The target, an endonuclease from Alphaproteobacteria, poses a problem of mixed chemistry. Its largely helical site sets acidic and basic side chains beside exposed aromatic and aliphatic ones, so a binder must cover greasy surface without stranding charges. The binder here is a nanobody. All structures and binding effects are computational predictions, with no experimental measurement behind them.

Target sequence: MAREYFVYILASQRNGTLYVGVTSDLSRRVWEHREGSSSGFTRKYGVTRLVCYESFQDIGDAIRREKVLKRWRRVWKLELIEAENPQWLDLYETLNC

Starting nanobody: QVQLVESGGGLVQAGGSLRLSCAASGRTFNISAMGWFRQAPGKEREFVAAISLTFGRIYYADSVKGRFTISRDNAKNTVYLQMNSLKPEDTAVYYCAASDFPDASDDPSDYDYWGQGTQVTVSS

Co-folded model of the target and the binder:
Amino acid sequence: MAREYFVYILASQRNGTLYVGVTSDLSRRVWEHREGSSSGFTRKYGVTRLVCYESFQDIGDAIRREKVLKRWRRVWKLELIEAENPQWLDLYETLNC
Amino acid sequence: QVQLVESGGGLVQAGGSLRLSCAASGRTFNISAMGWFRQAPGKEREFVAAISLTFGRIYYADSVKGRFTISRDNAKNTVYLQMNSLKPEDTAVYYCAASDFPDASDDPSDYDYWGQGTQVTVSS
């Protein structure tokens, strides 16, 4: 079975609170965050905008990437987001196209 | 895991040039910065140059600025150090280093992975 795994960053707003996660189903996982039916952290702080994601073929690689990104300083995560999404668009809007 | 392999070292006359290569292999997708350090016998390890692979920023030690150029191959996990106008004081073992963090640094403790080194000898 050819599966994709995703490491993603949610934001509450431009330059807002960030959340790093990993999933095998990006659309459903982000939907769960938006509906408030997932992590208490993202519900508590309104962290629902999908601002960045990266895909992987190997779940081990995805988990390792997530752990590394969680150790990154905030300024590096901001730079990563802005390199490809300078307007901080909610990328969820394009996942189902 | 990540492995770094340097190549391109050797003996060269003062004023000459060498190009060092560092190839990364293994699980390299988290490598976010790479750099070069050097150590002459009896001396402390010295920063030479670094590049952020994620953000593209480049830094050089003052002692090599204008003479050395760090670069990368975007299609490979390889960085290069072009060394021009070599001086006898550039003689050292040159080490490639890599980090999971994207900001290049002159502090060797910021690097997670190290190569075994390649000897550069500059004769007068």

Numbering runs sequentially along each chain, not by an antibody scheme. Changes are always in the nanobody, whose binding loops are CDR1, CDR2 and CDR3. Each design is compared with its parent, the best design so far.

## Design 1

What follows from changing asparagine 30 to arginine and arginine 57 to proline?

Prediction: A large loss, with no reliable pose. In the parent, Asn30 in CDR1 hydrogen-bonds to target Arg65, and Arg57 in CDR2 forms a salt bridge with target Glu79. Arginine at 30 may repel Arg65, while proline cannot pair with Glu79.

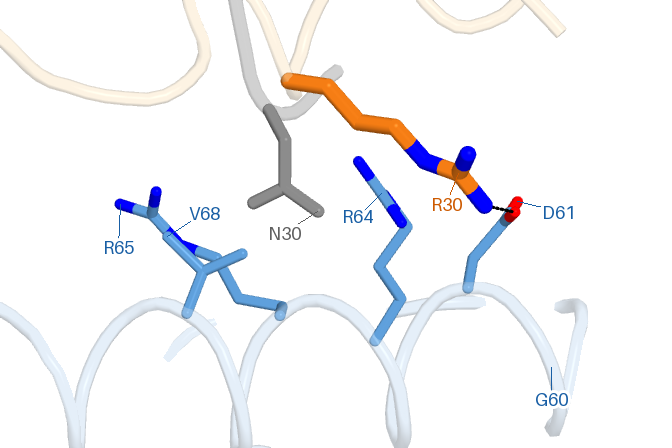
Asparagine 30 to arginine near target Arg64, Arg65 and Val68, with the old side chain gray, the new orange and the target blue. Only one of the repeated predictions is pictured each time, with dashes for its possible hydrogen bonds; a bond that most other predictions lack is treated as absent in the text.

## Design 2

How do asparagine 30 to glutamine and proline 102 to isoleucine fare?

Prediction: They are expected to reduce affinity sharply, and the pose is uncertain. The parent's Pro102, in CDR3, lies against target Trp72 and Trp76. Isoleucine gives up its rigid ring, and glutamine lengthens the reach of the amide; either could spoil the fit.

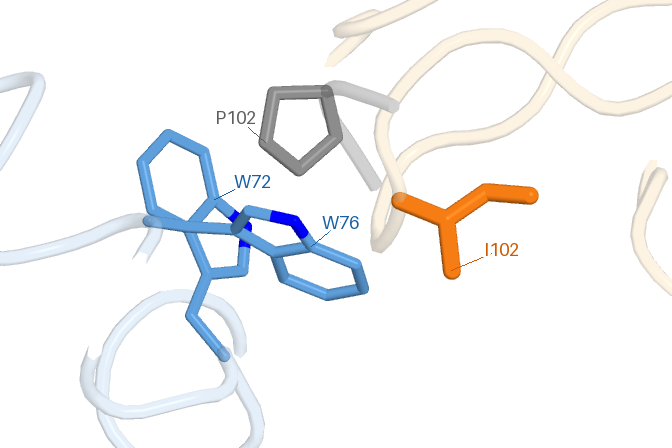
Proline 102 to isoleucine, overlaid on the parent's pose, with target Trp72 and Trp76.

## Design 3

What about threonine 54 to serine with phenylalanine 55 to threonine, both in CDR2?

Prediction: A large loss, without a dependable pose. Thr54 only grazes the target, whereas Phe55 covers its Trp76, Glu79 and Leu80. Removing that ring is the likelier cause, though it is not tested alone.

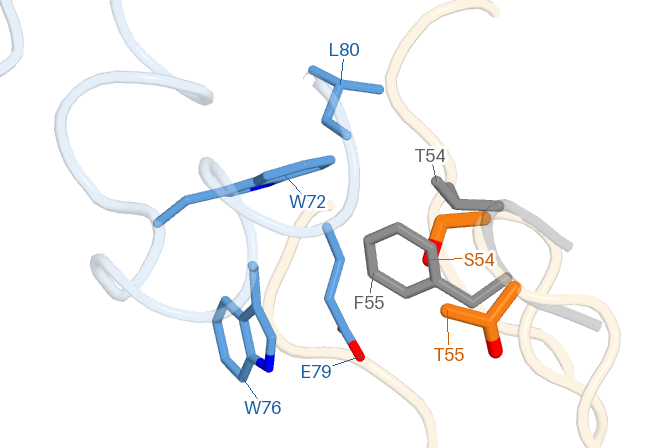
The changes at 54 and 55, overlaid on the parent's pose, with target Trp76, Glu79 and Leu80.

## Design 4

What comes of asparagine 30 to valine and proline 102 to alanine?

Prediction: Affinity is expected to fall steeply, and no convincing pose emerges. Valine has no side-chain group to hydrogen-bond with target Arg65, and alanine offers the tryptophans less surface than proline.

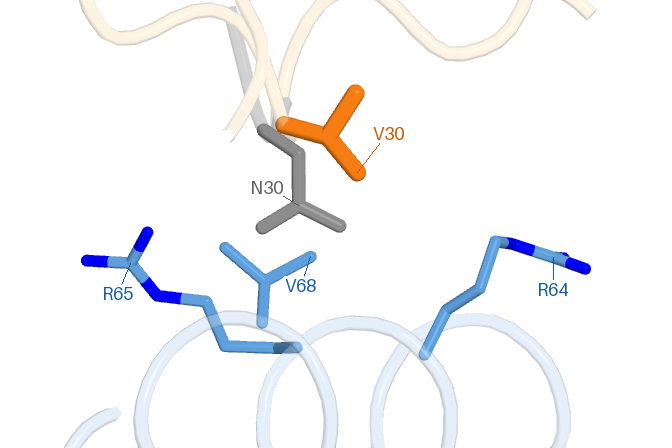
Asparagine 30 to valine, overlaid on the parent's pose, with target Arg64, Arg65 and Val68.

## Design 5

What is the effect of phenylalanine 29 to tyrosine and aspartate 103 to asparagine?

Prediction: A gain, making this the new parent. The contacts do not explain it. Phe29 rests on target Phe56, Asp61, Arg64 and Arg65, while Tyr29 merely brushes Arg65. Position 103 meets target Trp76 before and after, though a neutral amide may be easier to shield from water than a carboxylate.

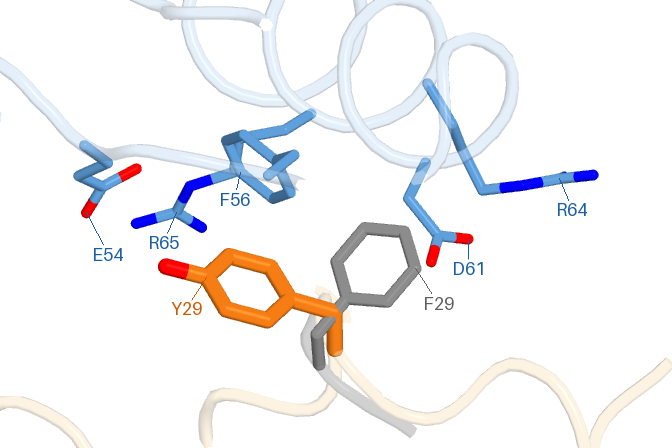
Phenylalanine 29 to tyrosine, with target Phe56, Asp61, Arg64 and Arg65.

## Design 6

How does the parent respond to tyrosine 29 to serine and arginine 57 to lysine?

Prediction: With a loss. Ser29 touches target Asp61, but Asn30 loses its hydrogen bond to Arg65. Lys57 keeps the positive charge yet drops the bridge to target Glu79, suggesting that arginine's reach and broad guanidinium group matter.

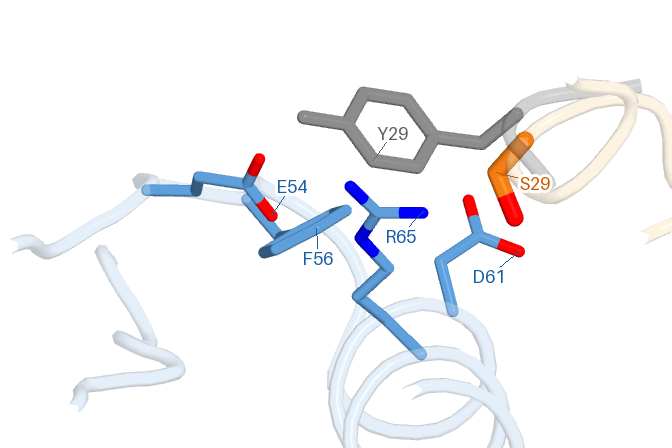
Tyrosine 29 to serine, with target Phe56, Asp61 and Arg65.

## Design 7

Where do asparagine 30 to serine and asparagine 103 to arginine lead?

Prediction: To a loss. Ser30 hydrogen-bonds to target Arg64 instead of Arg65, and Arg103 scarcely reaches target Trp76. Arg64 also gains a salt bridge from binder Asp100 and a hydrogen bond from binder Tyr113, and escapes the like charge of binder Arg27. These additions apparently do not compensate.

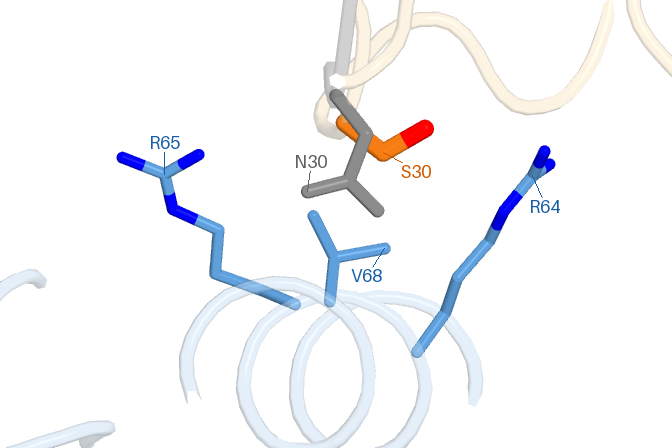
Asparagine 30 to serine, with target Arg64, Arg65 and Val68.

## Design 8

What happens with tyrosine 29 to phenylalanine and phenylalanine 55 to tryptophan?

Prediction: A large loss, leaving the pose unresolved. Phe29 is compatible with the starting pose, so suspicion falls on Trp55, whose double ring may not fit against target Trp76 and Leu80.

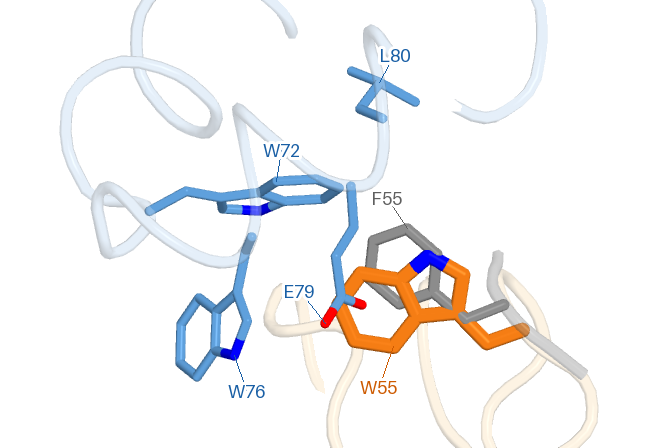
Phenylalanine 55 to tryptophan, with target Trp76, Glu79 and Leu80.

## Design 9

How do phenylalanine 101 to methionine and asparagine 103 to phenylalanine affect CDR3?

Prediction: They are expected to reduce affinity greatly, with no trustworthy pose. The parent's Phe101 packs against target Arg71, Trp72 and Trp76. Flexible methionine lacks its flat face, and a ring at 103 may crowd Trp76.

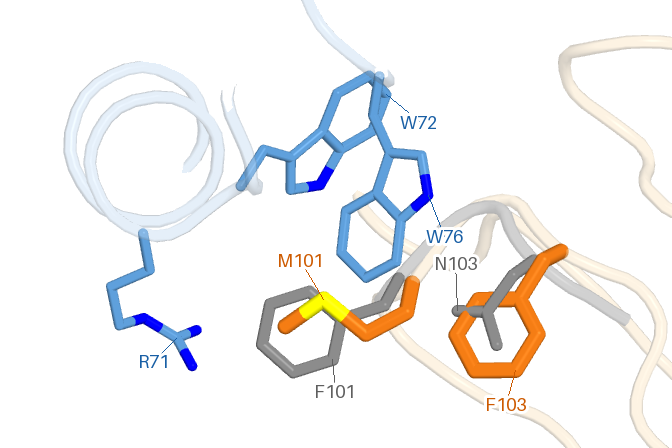
The changes at 101 and 103, with target Arg71, Trp72 and Trp76.

## Design 10

What results from arginine 27 to glutamate and aspartate 100 to isoleucine?

Prediction: The pair is expected to enhance affinity, and both carry forward. In CDR1, Arg27 pairs with target Asp61 but sits near the positive Arg64; Glu27 forms a salt bridge with Arg64 instead. In CDR3, Ile100 keeps the backbone hydrogen bond to target Trp72 and adds nonpolar packing on Val68. Either change could account for the gain.

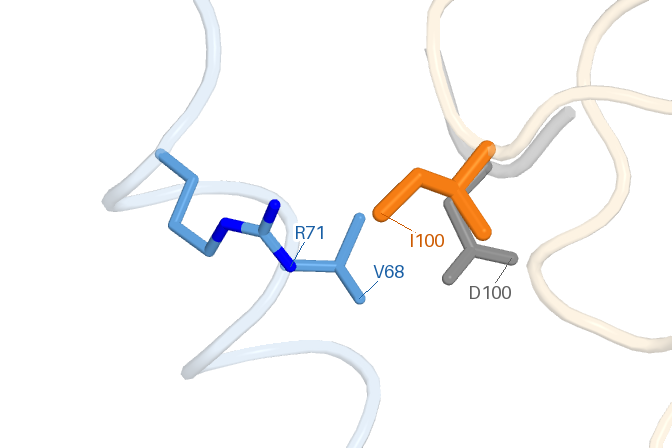
Aspartate 100 to isoleucine, with target Val68 and Arg71.

## Design 11

What do phenylalanine 55 to tryptophan and proline 102 to glycine do together?

Prediction: They bring a large loss and no credible pose. Both parent residues contact target Trp76. Tryptophan again adds bulk there, while glycine removes a packing surface and probably loosens the loop.

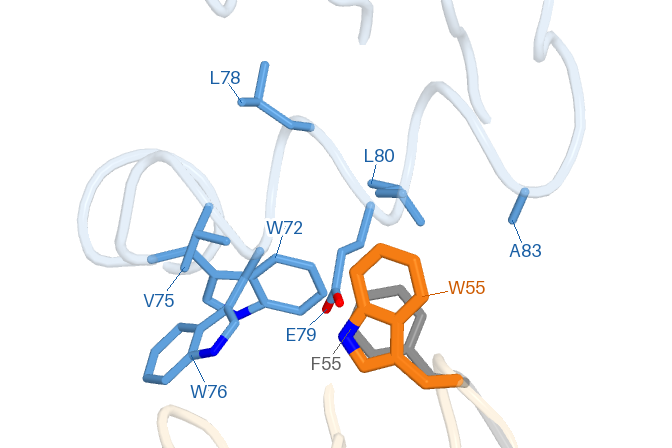
Phenylalanine 55 to tryptophan, overlaid on the parent's pose, with target Trp76, Glu79 and Leu80.

## Design 12

What is the outcome of serine 32 to alanine and isoleucine 100 to phenylalanine?

Prediction: A gain, and a new parent. Phe100 retains the Val68 packing and the backbone bond to target Trp72, perhaps covering more surface. Ala32, in CDR1, still skims Trp72 but leaves Arg65. Binder Tyr29 gains a hydrogen bond to target Asp61, while Glu27 loses its salt bridge, so that bridge seems dispensable.

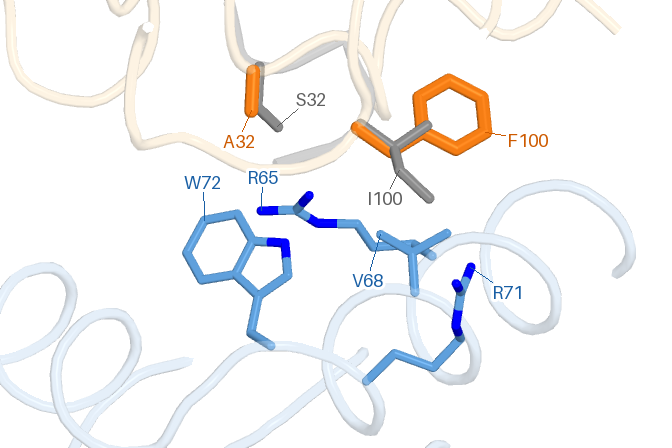
The changes at 32 and 100, with target Arg65, Val68 and Trp72.

## Design 13

How do asparagine 30 to valine and phenylalanine 101 to leucine compare?

Prediction: A large loss. Val30 touches target Arg64 and Val68 but forfeits hydrogen bonds to Arg65 and the Arg64 backbone. Leu101 reaches only target Trp76, abandoning Arg71 and Trp72. Binder Tyr29 also loses its Asp61 bond and Arg65 packing, although the Glu27 bridge returns.

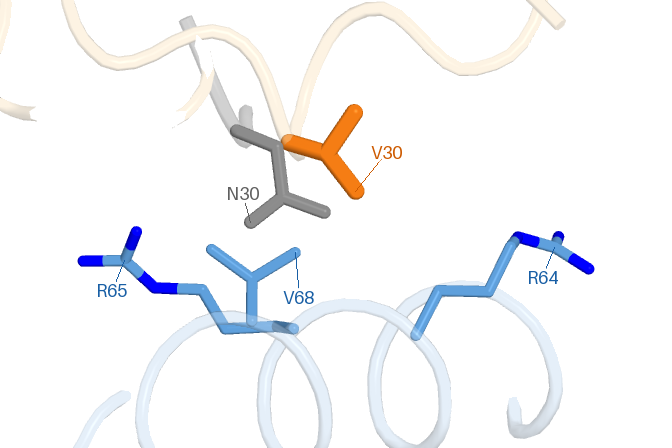
Asparagine 30 to valine, with target Arg64, Arg65 and Val68.

## Design 14

What if we change tyrosine 29 to histidine and phenylalanine 101 to tryptophan?

Prediction: Affinity is expected to drop. Tyr29 hydrogen-bonds to target Asp61 and Arg64; the shorter His29 bonds only to the Asp61 backbone and no longer packs on Arg65. Trp101 keeps the same partners and the Glu27 bridge reappears, so the visible damage is at 29.

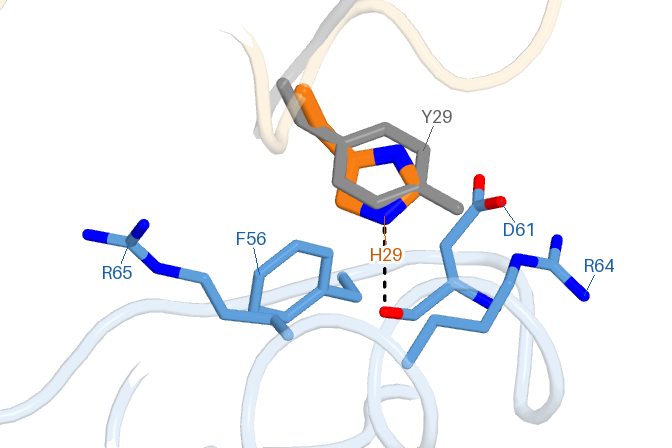
Tyrosine 29 to histidine, with target Phe56, Asp61, Arg64 and Arg65.

## Design 15

What follows from phenylalanine 101 to tyrosine and proline 102 to phenylalanine?

Prediction: A large loss, and the binder cannot be placed with confidence. Both parent residues nestle against target Trp72 and Trp76, where an added hydroxyl or a bulky replacement for proline may not fit.

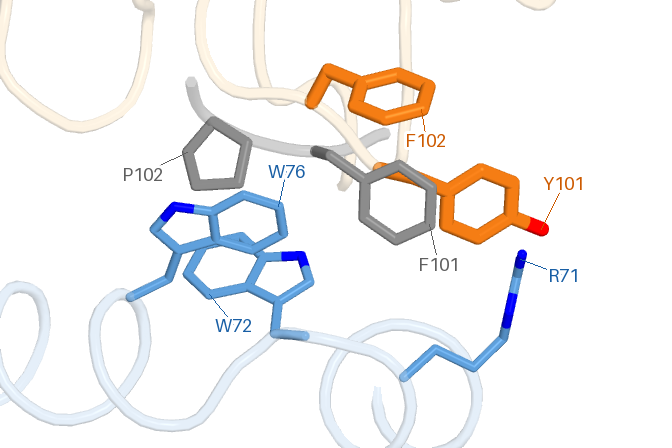
The changes at 101 and 102, overlaid on the parent's pose, with target Arg71, Trp72 and Trp76.

## Design 16

How do glutamate 27 to tyrosine and phenylalanine 100 to tyrosine perform?

Prediction: They are expected to reduce affinity heavily. Tyr27 hydrogen-bonds to target Asp61 and Arg64, but Tyr29 loses those same bonds, suggesting competition, and Asn30 loses its bond to the Arg64 backbone. Tyr100 keeps its backbone bond but no longer packs on target Val68.

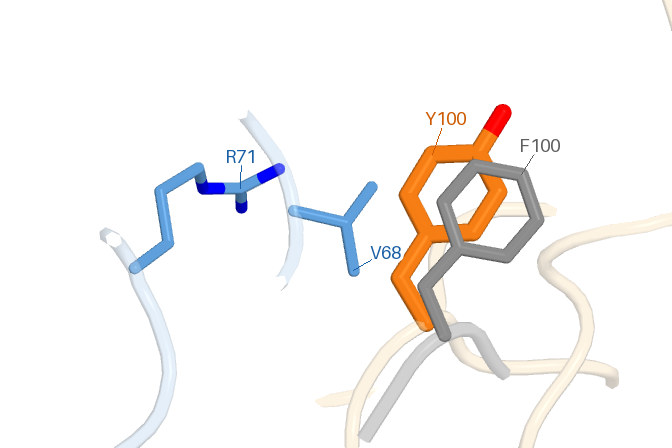
Phenylalanine 100 to tyrosine, with target Val68 and Arg71.

## Design 17

What comes of tyrosine 29 to phenylalanine and alanine 104 to threonine?

Prediction: Essentially no change, so the parent stays. Phe29 gives up the hydrogen bonds but packs on target Phe56, Asp61, Arg64 and Arg65. Position 104, in CDR3, makes no lasting contact either way. The ring at 29 thus seems to matter more than its hydroxyl.

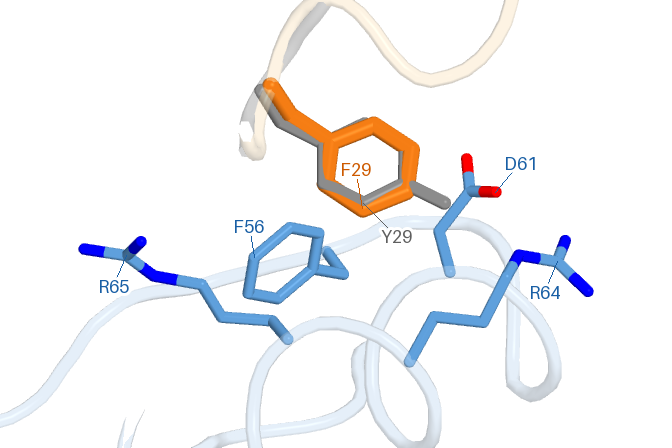
Tyrosine 29 to phenylalanine, with target Phe56, Asp61, Arg64 and Arg65.

## Design 18

What about glutamate 27 to isoleucine with threonine 54 to aspartate?

Prediction: A large loss, with the pose in doubt. Isoleucine removes a negative charge beside target Arg64. Aspartate puts one near target Trp72 and Leu80, which Thr54 lightly touches, and where shedding water may be costly.

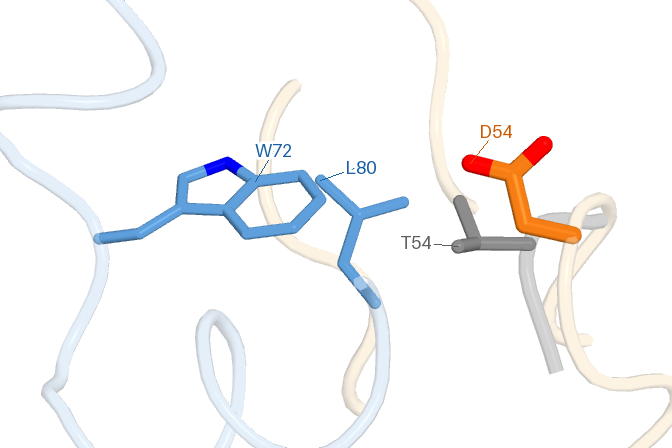
Threonine 54 to aspartate, with target Trp72 and Leu80.

## Design 19

What do glutamate 27 to tryptophan and phenylalanine 101 to leucine yield?

Prediction: A steep fall in expected affinity. Trp27 still rests on target Arg64, but Tyr29 loses its hydrogen bonds and its packing on Arg65. Leu101 again meets only target Trp76, suggesting that it cannot span the patch as a ring does.

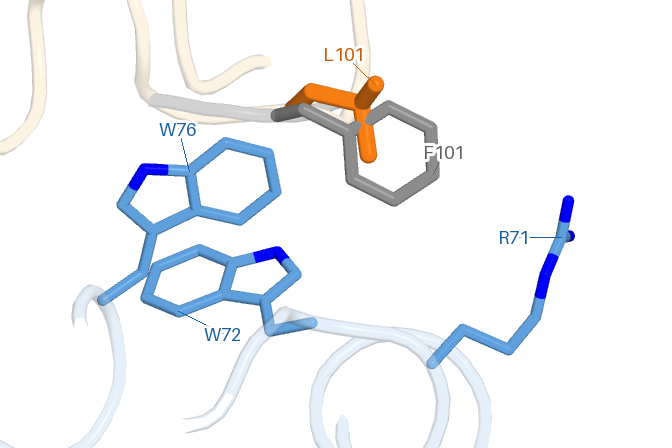
Phenylalanine 101 to leucine, with target Arg71, Trp72 and Trp76.

## What the target wants

The best overall is design 12, with a confidently modelled interface and a large predicted gain over the start. It carries Glu27, Tyr29, Ala32, Phe100 and Asn103.

Final nanobody: QVQLVESGGGLVQAGGSLRLSCAASGETYNIAAMGWFRQAPGKEREFVAAISLTFGRIYYADSVKGRFTISRDNAKNTVYLQMNSLKPEDTAVYYCAASFFPNASDDPSDYDYWGQGTQVTVSS

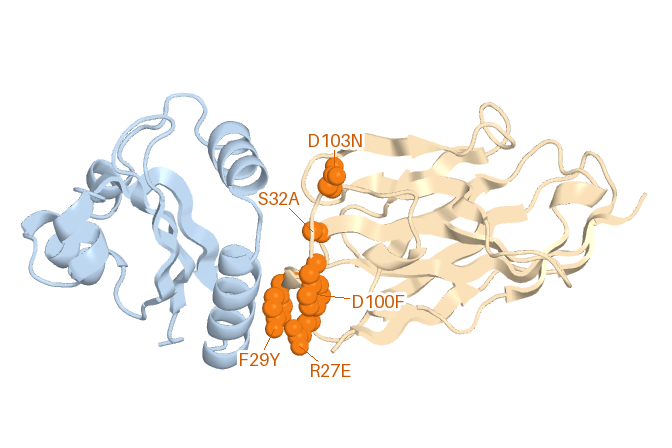
The final complex, target pale blue and binder pale orange, with side chains that differ from the start as orange spheres.

Since changes come in pairs, preferences at single positions are inferences. At the target's charged patch around Asp61, Arg64 and Arg65, the predictions favor tyrosine or phenylalanine at binder position 29, the short amide of Asn30, and glutamate at 27. Across the target's Val68, Arg71, Trp72 and Trp76, they favor a nonpolar residue at 100, phenylalanine at 101 and rigid proline at 102, with neutral asparagine at 103. Binder Phe55 should cover target Trp76 and Leu80, and Arg57 should pair with Glu79.

The predictions argue against large aromatics at 27, nonaromatic residues at 101, a smaller or larger side chain at 55, and replacing Asn30, Arg57 or Pro102. They also favor preserving the packing over adding polar contacts that displace it.